Researcher: The target is a heme-binding protein from Cytophagales, possibly a single domain of it, and the binder is a 63-residue minibinder.

Target sequence: MTLSNPFLLINALICVTTLAQAQVRTTYQLTQESCKKIAAASIKYAVDNAAPGGSVAIVDAGGHLLYLERMDGTFAQAAEVSYQKARSAALFKKETKGFEDNINGGRFALTTVGPVMLQGGFPILYKGEVIGAIGVSGAKTADQDTEIAKAGASTKLD

Starting binder: SLTDEEFEKLLQQNLKQLKKEGATDEILEEFKKYFRDVYEQNPQINSSEGRYFSIKFYKKKML

What is the site like?

Modeller: It combines hydrophobic patches, around target F75, V81, F108 and L118, with polar groups, including K85, E100, S137, D145 and exposed loop backbone. All structures and binding effects here are a prediction model's plausible guesses, not measurements.

Researcher: The first candidate has N46->F, Y52->T and I55->E. Binder N46 hydrogen-bonds to target D145 and the backbone of A139 and T141, Y52 rests on target V81, V116 and L118, and I55 on target T111. What happens?

Modeller: It ranks worse, so the starting design stays. The model cannot place this candidate reliably. Lost hydrogen bonds and lost hydrophobic contact are both plausible causes.

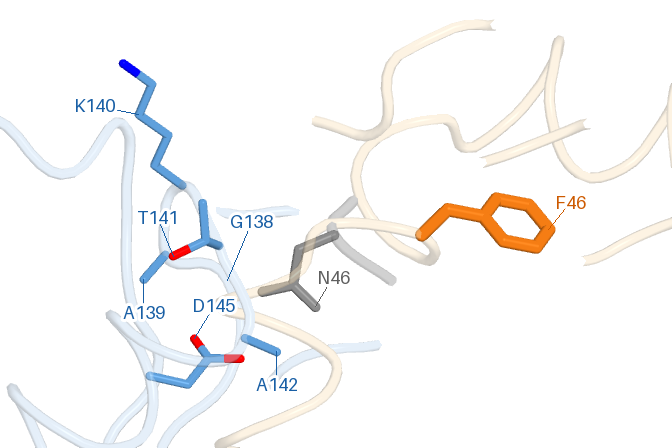
N46->F overlaid on the earlier pose near target A139, T141 and D145, with the old side chain gray, the new one orange and target residues blue. The close-ups each come from a single predicted structure, whose polar contacts are dashed; the text counts only contacts that most of the models share.

Researcher: What about S48->I? That serine, in binder helix 3, hydrogen-bonds to target K85 and E100 and touches A142.

Modeller: Predicted binding is weaker, and the binder's position is uncertain. Isoleucine has no hydroxyl and probably suits these charged neighbours poorly.

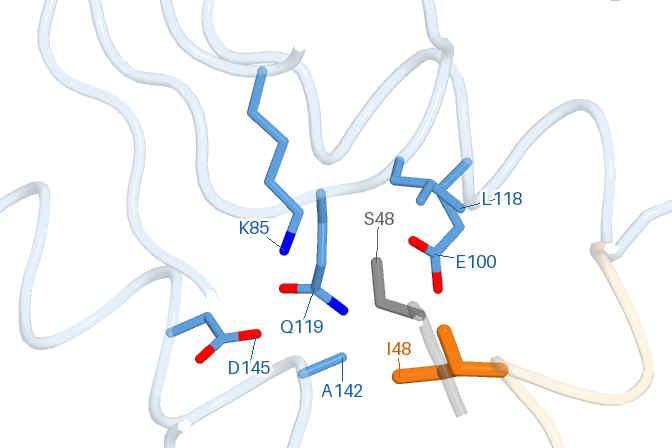
S48->I beside target K85, E100 and A142.

Researcher: Next are Q13->R, N14->H and E49->D. The first two positions, in helix 1, have no steady contacts. Binder E49 touches target F75 and hydrogen-bonds to S137 and the G138 backbone, near the negative D145.

Modeller: This ranks better and becomes the current lead. D49 keeps those contacts and adds a salt bridge to target K85, perhaps because the shorter chain places its charge better. R13 grazes target N104, H14 has no steady partner, and binder Y52 loses target L118. No single mutation can take the credit.

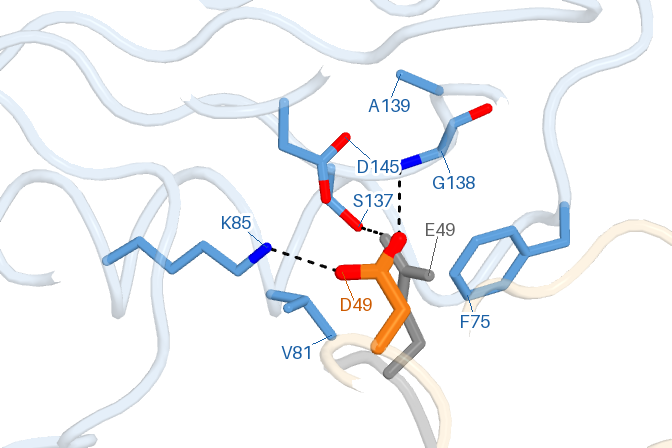
E49->D among target F75, K85, S137 and D145.

Researcher: And S54->G with Y58->Q, both in helix 3? S54 makes no lasting contact, while Y58 lies against target F108.

Modeller: That is a predicted gain, and both carry forward. Q58 only brushes target F108, T111 and T112. Binder R13 and H14 now meet F108, and R13 hydrogen-bonds to the target's I103 backbone, while binder E21 and N42 lose their contacts with target F108 and F75, respectively. Helix 1 may settle better, through either mutation.

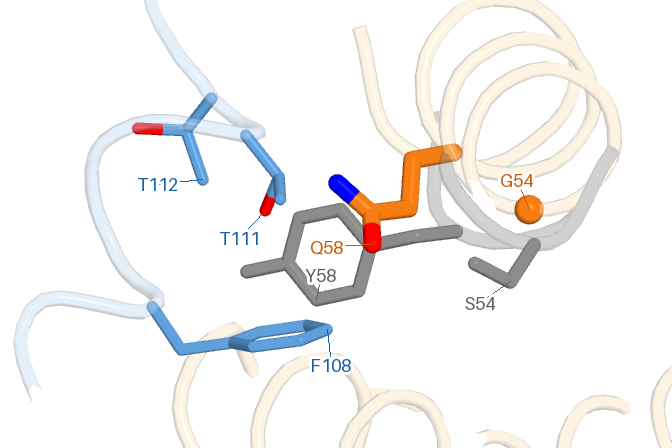
Y58->Q and S54->G with target F108, T111 and T112.

Researcher: How about Q17->M with Y52->F? In this lead, Q17 touches target F108 and T112, and Y52 touches target V81, V116 and L118.

Modeller: It is far less likely to bind, by the model, and both are dropped. With no dependable structure, contacts cannot say which is responsible.

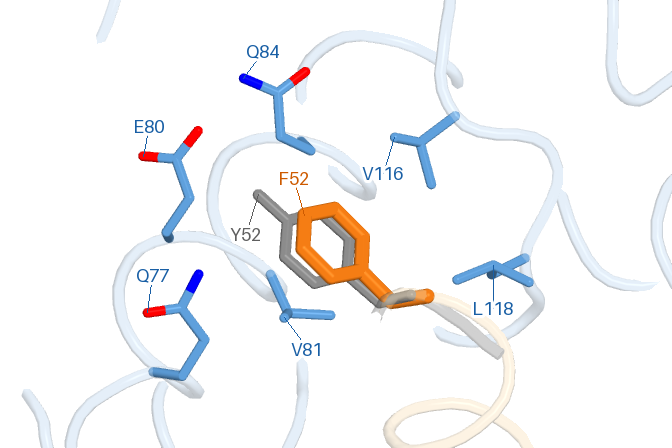
Y52->F near target V81, V116 and L118.

Researcher: Suppose Y52->F comes with H14->W instead, changing a histidine that rests on target F108.

Modeller: That ranks far worse too, with no clear placement. The shared mutation suggests the tyrosine hydroxyl matters, but neither candidate isolates it, and Y52 shows no hydrogen bond to the target that would explain it.

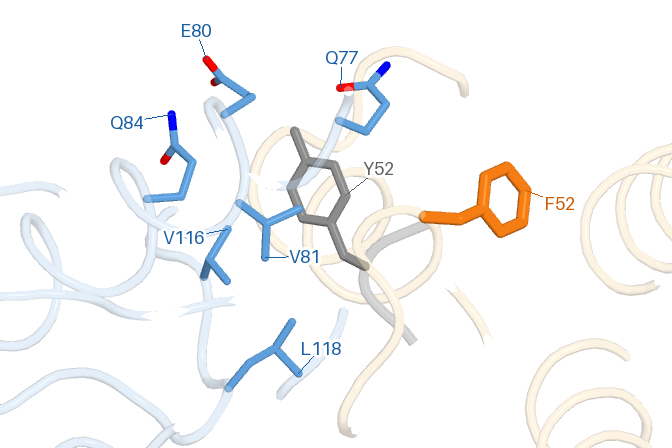
Y52->F overlaid on the earlier pose, by target V81, V116 and L118.

Researcher: What does D49->N do alone? The aspartate pairs with target K85 and hydrogen-bonds to S137 and the G138 backbone.

Modeller: Predicted binding is far weaker, so D49 stays. The new contacts are uncertain, but asparagine is nearly the same size, which points to the carboxylate's charge or its hydrogen-bond acceptors.

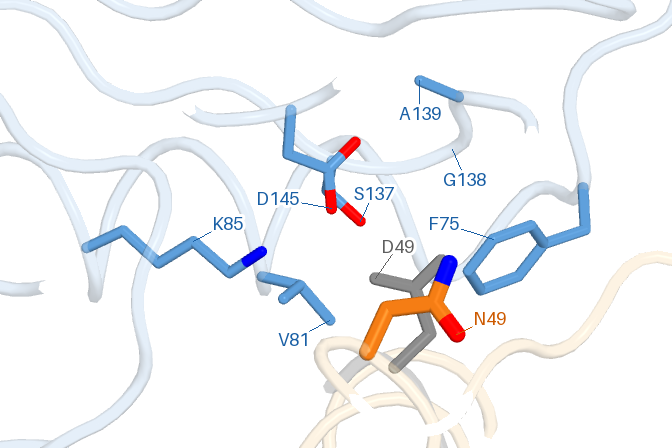
D49->N overlaid on the earlier pose, among target K85, S137 and G138.

Researcher: And R51->H? This helix 3 arginine forms a salt bridge with target E100, hydrogen-bonds to N104, and touches I103, T111 and L118.

Modeller: It is predicted to bind more tightly and becomes the current lead. H51 keeps the N104 bond and sits against target E100, F108 and L118. The salt bridge goes, as do binder D49's links to target K85 and G138. The compact ring may fit well enough to outweigh those losses.

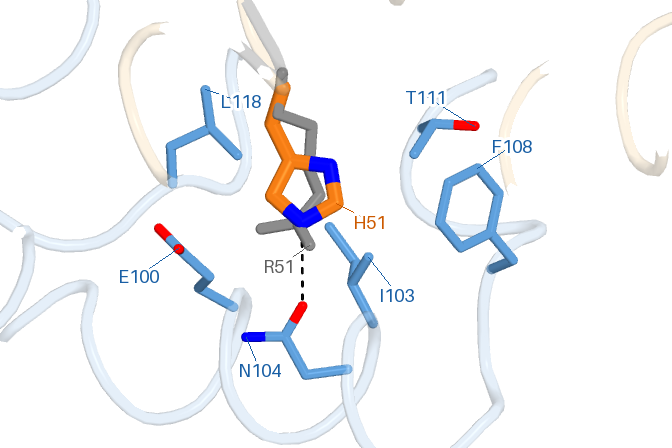
R51->H among target E100, N104, F108 and L118.

Researcher: What about K56->Q, where the lysine only skims target Q77?

Modeller: Predicted binding is about the same, and the lead keeps K56. Q56 has no steady contact, and binder N46 loses target A142. Position 56 seems peripheral.

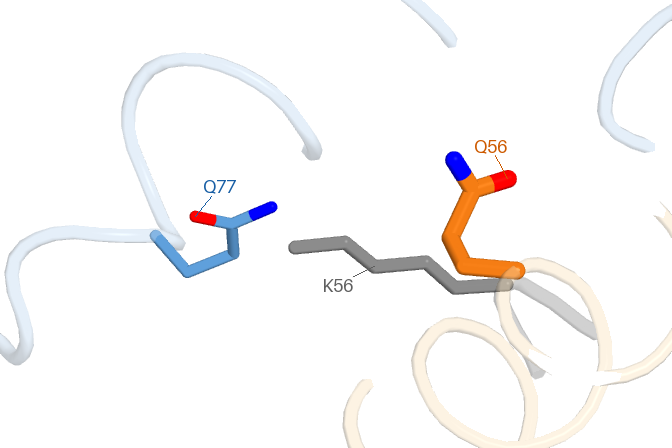
K56->Q beside target Q77.

Researcher: Now S1->Q with K59->L. S1 shares a backbone-to-backbone hydrogen bond with target K140, and K59, in helix 3, bonds to the backbone of target V113 and G114.

Modeller: This is a large predicted loss, without a trustworthy structure. Leucine cannot replace lysine's side-chain hydrogen bonds, whereas glutamine could keep a backbone bond. That makes K59->L the likelier cause, though it isn't isolated.

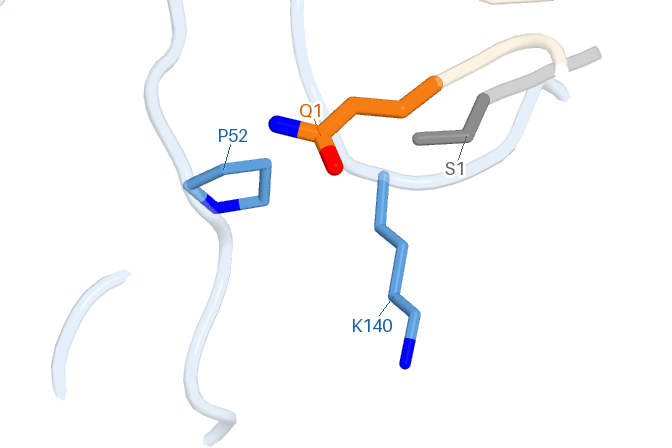
S1->Q near target P52 and K140.

Researcher: And Y52->I alone? The tyrosine now lies on target V81 and V116.

Modeller: It ranks far worse, and its binding mode is unresolved. Hydrophobicity alone seems insufficient, since a short, branched side chain lacks tyrosine's reach, flat ring and hydroxyl.

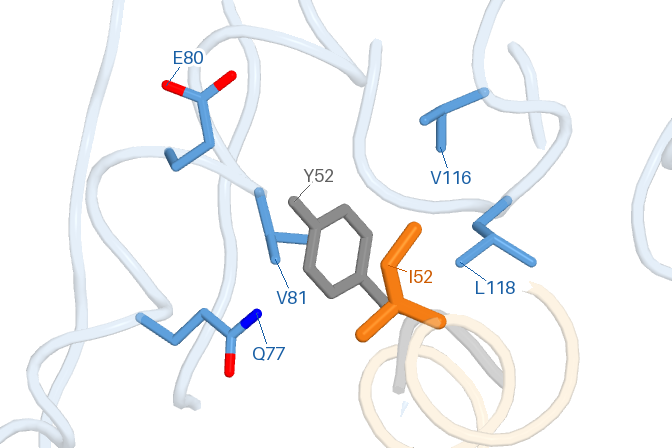
Y52->I near target V81, V116 and L118.

Researcher: Take N46->K, I55->T and Q58->H together. The loop residue N46 bonds to target A139, T141 and D145, I55 touches target T111 and L118, and Q58 now hydrogen-bonds to T111.

Modeller: It is predicted to bind far more weakly, with no settled orientation. Lysine may be too long for asparagine's network, and threonine offers less hydrophobic surface, but the three effects can't be separated.

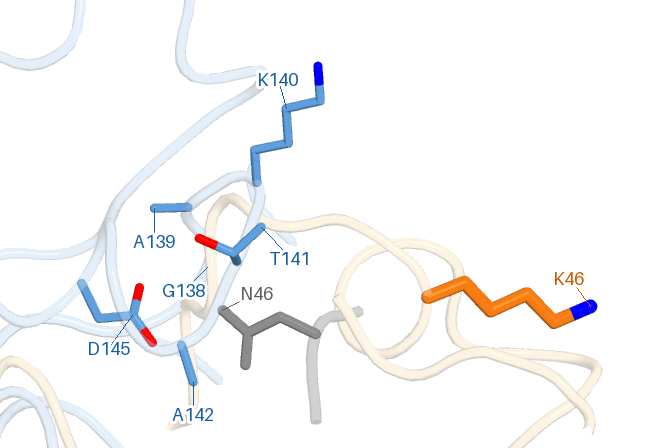
N46->K overlaid on the earlier pose, near target A139, T141 and D145.

Researcher: What of S48->L? Here the serine bonds to the target's Q119 backbone as well as K85 and E100.

Modeller: Predicted binding is far weaker, and no reliable complex emerges. Leucine probably crowds this polar spot while leaving its partners unsatisfied.

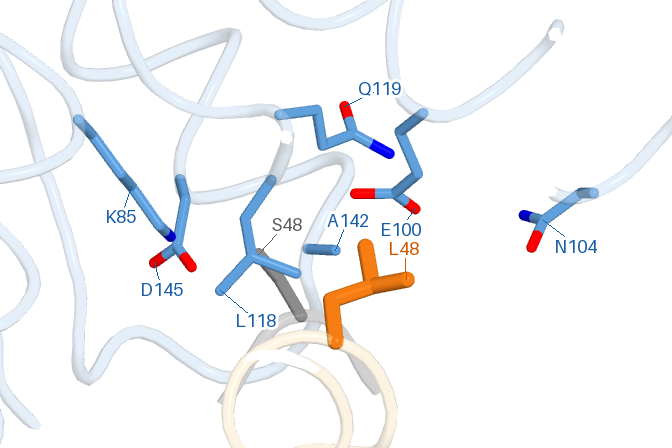
S48->L among target K85, E100 and Q119.

Researcher: And S48->H, which offers those same partners a polar side chain?

Modeller: It also ranks far worse, with uncertain contacts. Isoleucine, leucine and histidine are all bulkier than serine, so limited room is the simplest inference.

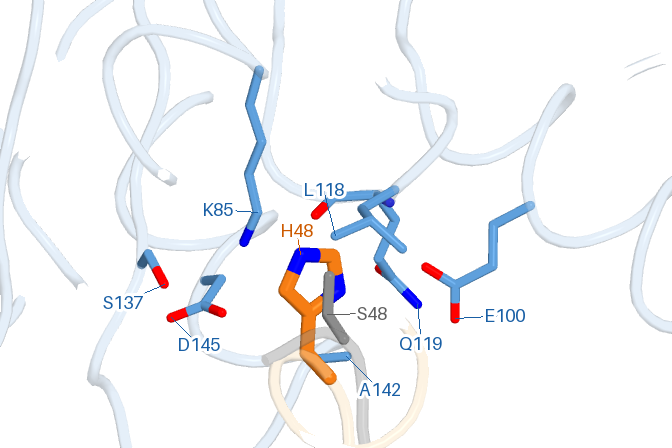
S48->H among target K85, E100, Q119 and S137.

Researcher: How do R13->Y and I55->F fare? R13 bonds to the backbone of target I103 and N104 and leans on F108, while I55 meets target T111 and L118.

Modeller: The model makes binding far less likely and gives no firm placement. Lost arginine hydrogen bonds or crowding by phenylalanine could each contribute, and neither mutation is kept.

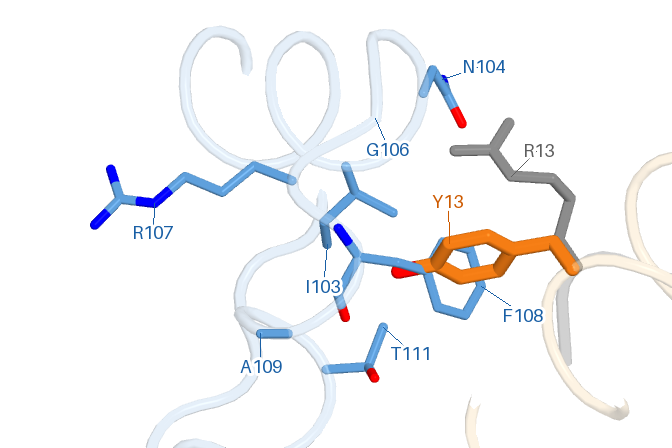
R13->Y overlaid on the earlier pose, near target I103, N104 and F108.

Researcher: What about Q58->Y, which restores the starting residue in place of a glutamine bonded to target T111?

Modeller: It ranks better and becomes the current lead. Y58 now rests on target T112 rather than F108. Binder H14 gains target T111 and binder E21 gains T112, while R13 loses its bond to target N104 and N46 its contact with target A142. Broader packing over the threonines may explain the gain. It also hints that S54->G drove the earlier paired improvement, though position 51 has changed since.

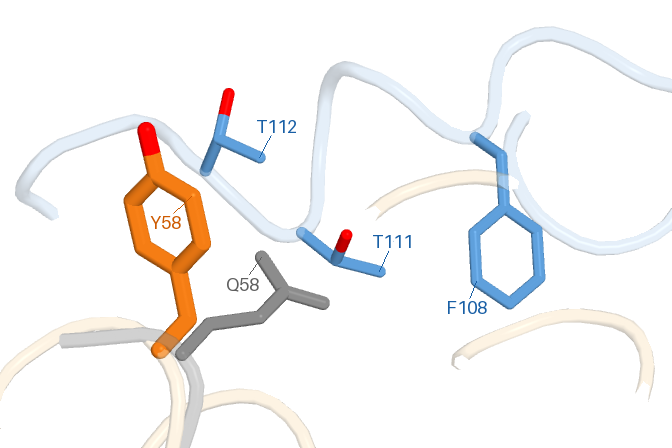
Q58->Y beside target F108, T111 and T112.

Researcher: Which design is best overall?

Modeller: That one, carrying Q13->R, N14->H, E49->D, R51->H and S54->G. It ranks far better than the start, and its interface is predicted with confidence.

Final binder: SLTDEEFEKLLQRHLKQLKKEGATDEILEEFKKYFRDVYEQNPQINSSDGHYFGIKFYKKKML

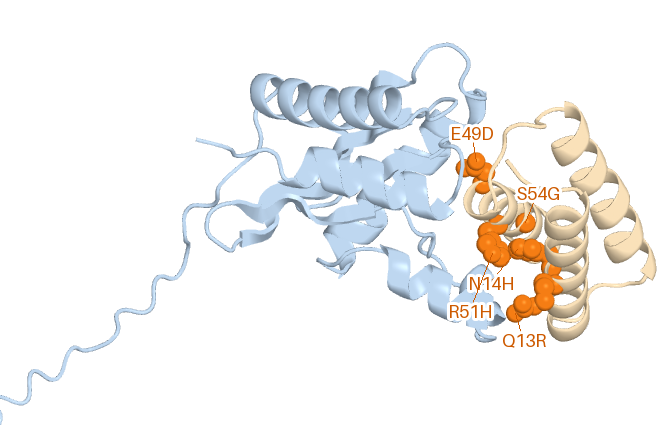
The final complex, with the target pale blue, the binder pale orange and side chains that differ from the start as orange spheres.

Researcher: So what does this target want from a binder?

Modeller: The predictions favor compact polar residues at the centre: serine at 48 for target K85, E100 and Q119, aspartate at 49 by target S137, and histidine at 51 by target N104. Around them, they favor tyrosine at 52 on target V81 and V116, and tyrosine at 58 on target T112.

With less certainty, because the evidence comes from combined mutations, they favor binder N46 and K59 for hydrogen bonds to the target's backbone, I55 for hydrophobic contact, and R13, H14 and Q17 around target F108. They argue against bulk at 48, a neutral amide at 49, and replacing the tyrosine at 52 with a purely hydrophobic side chain.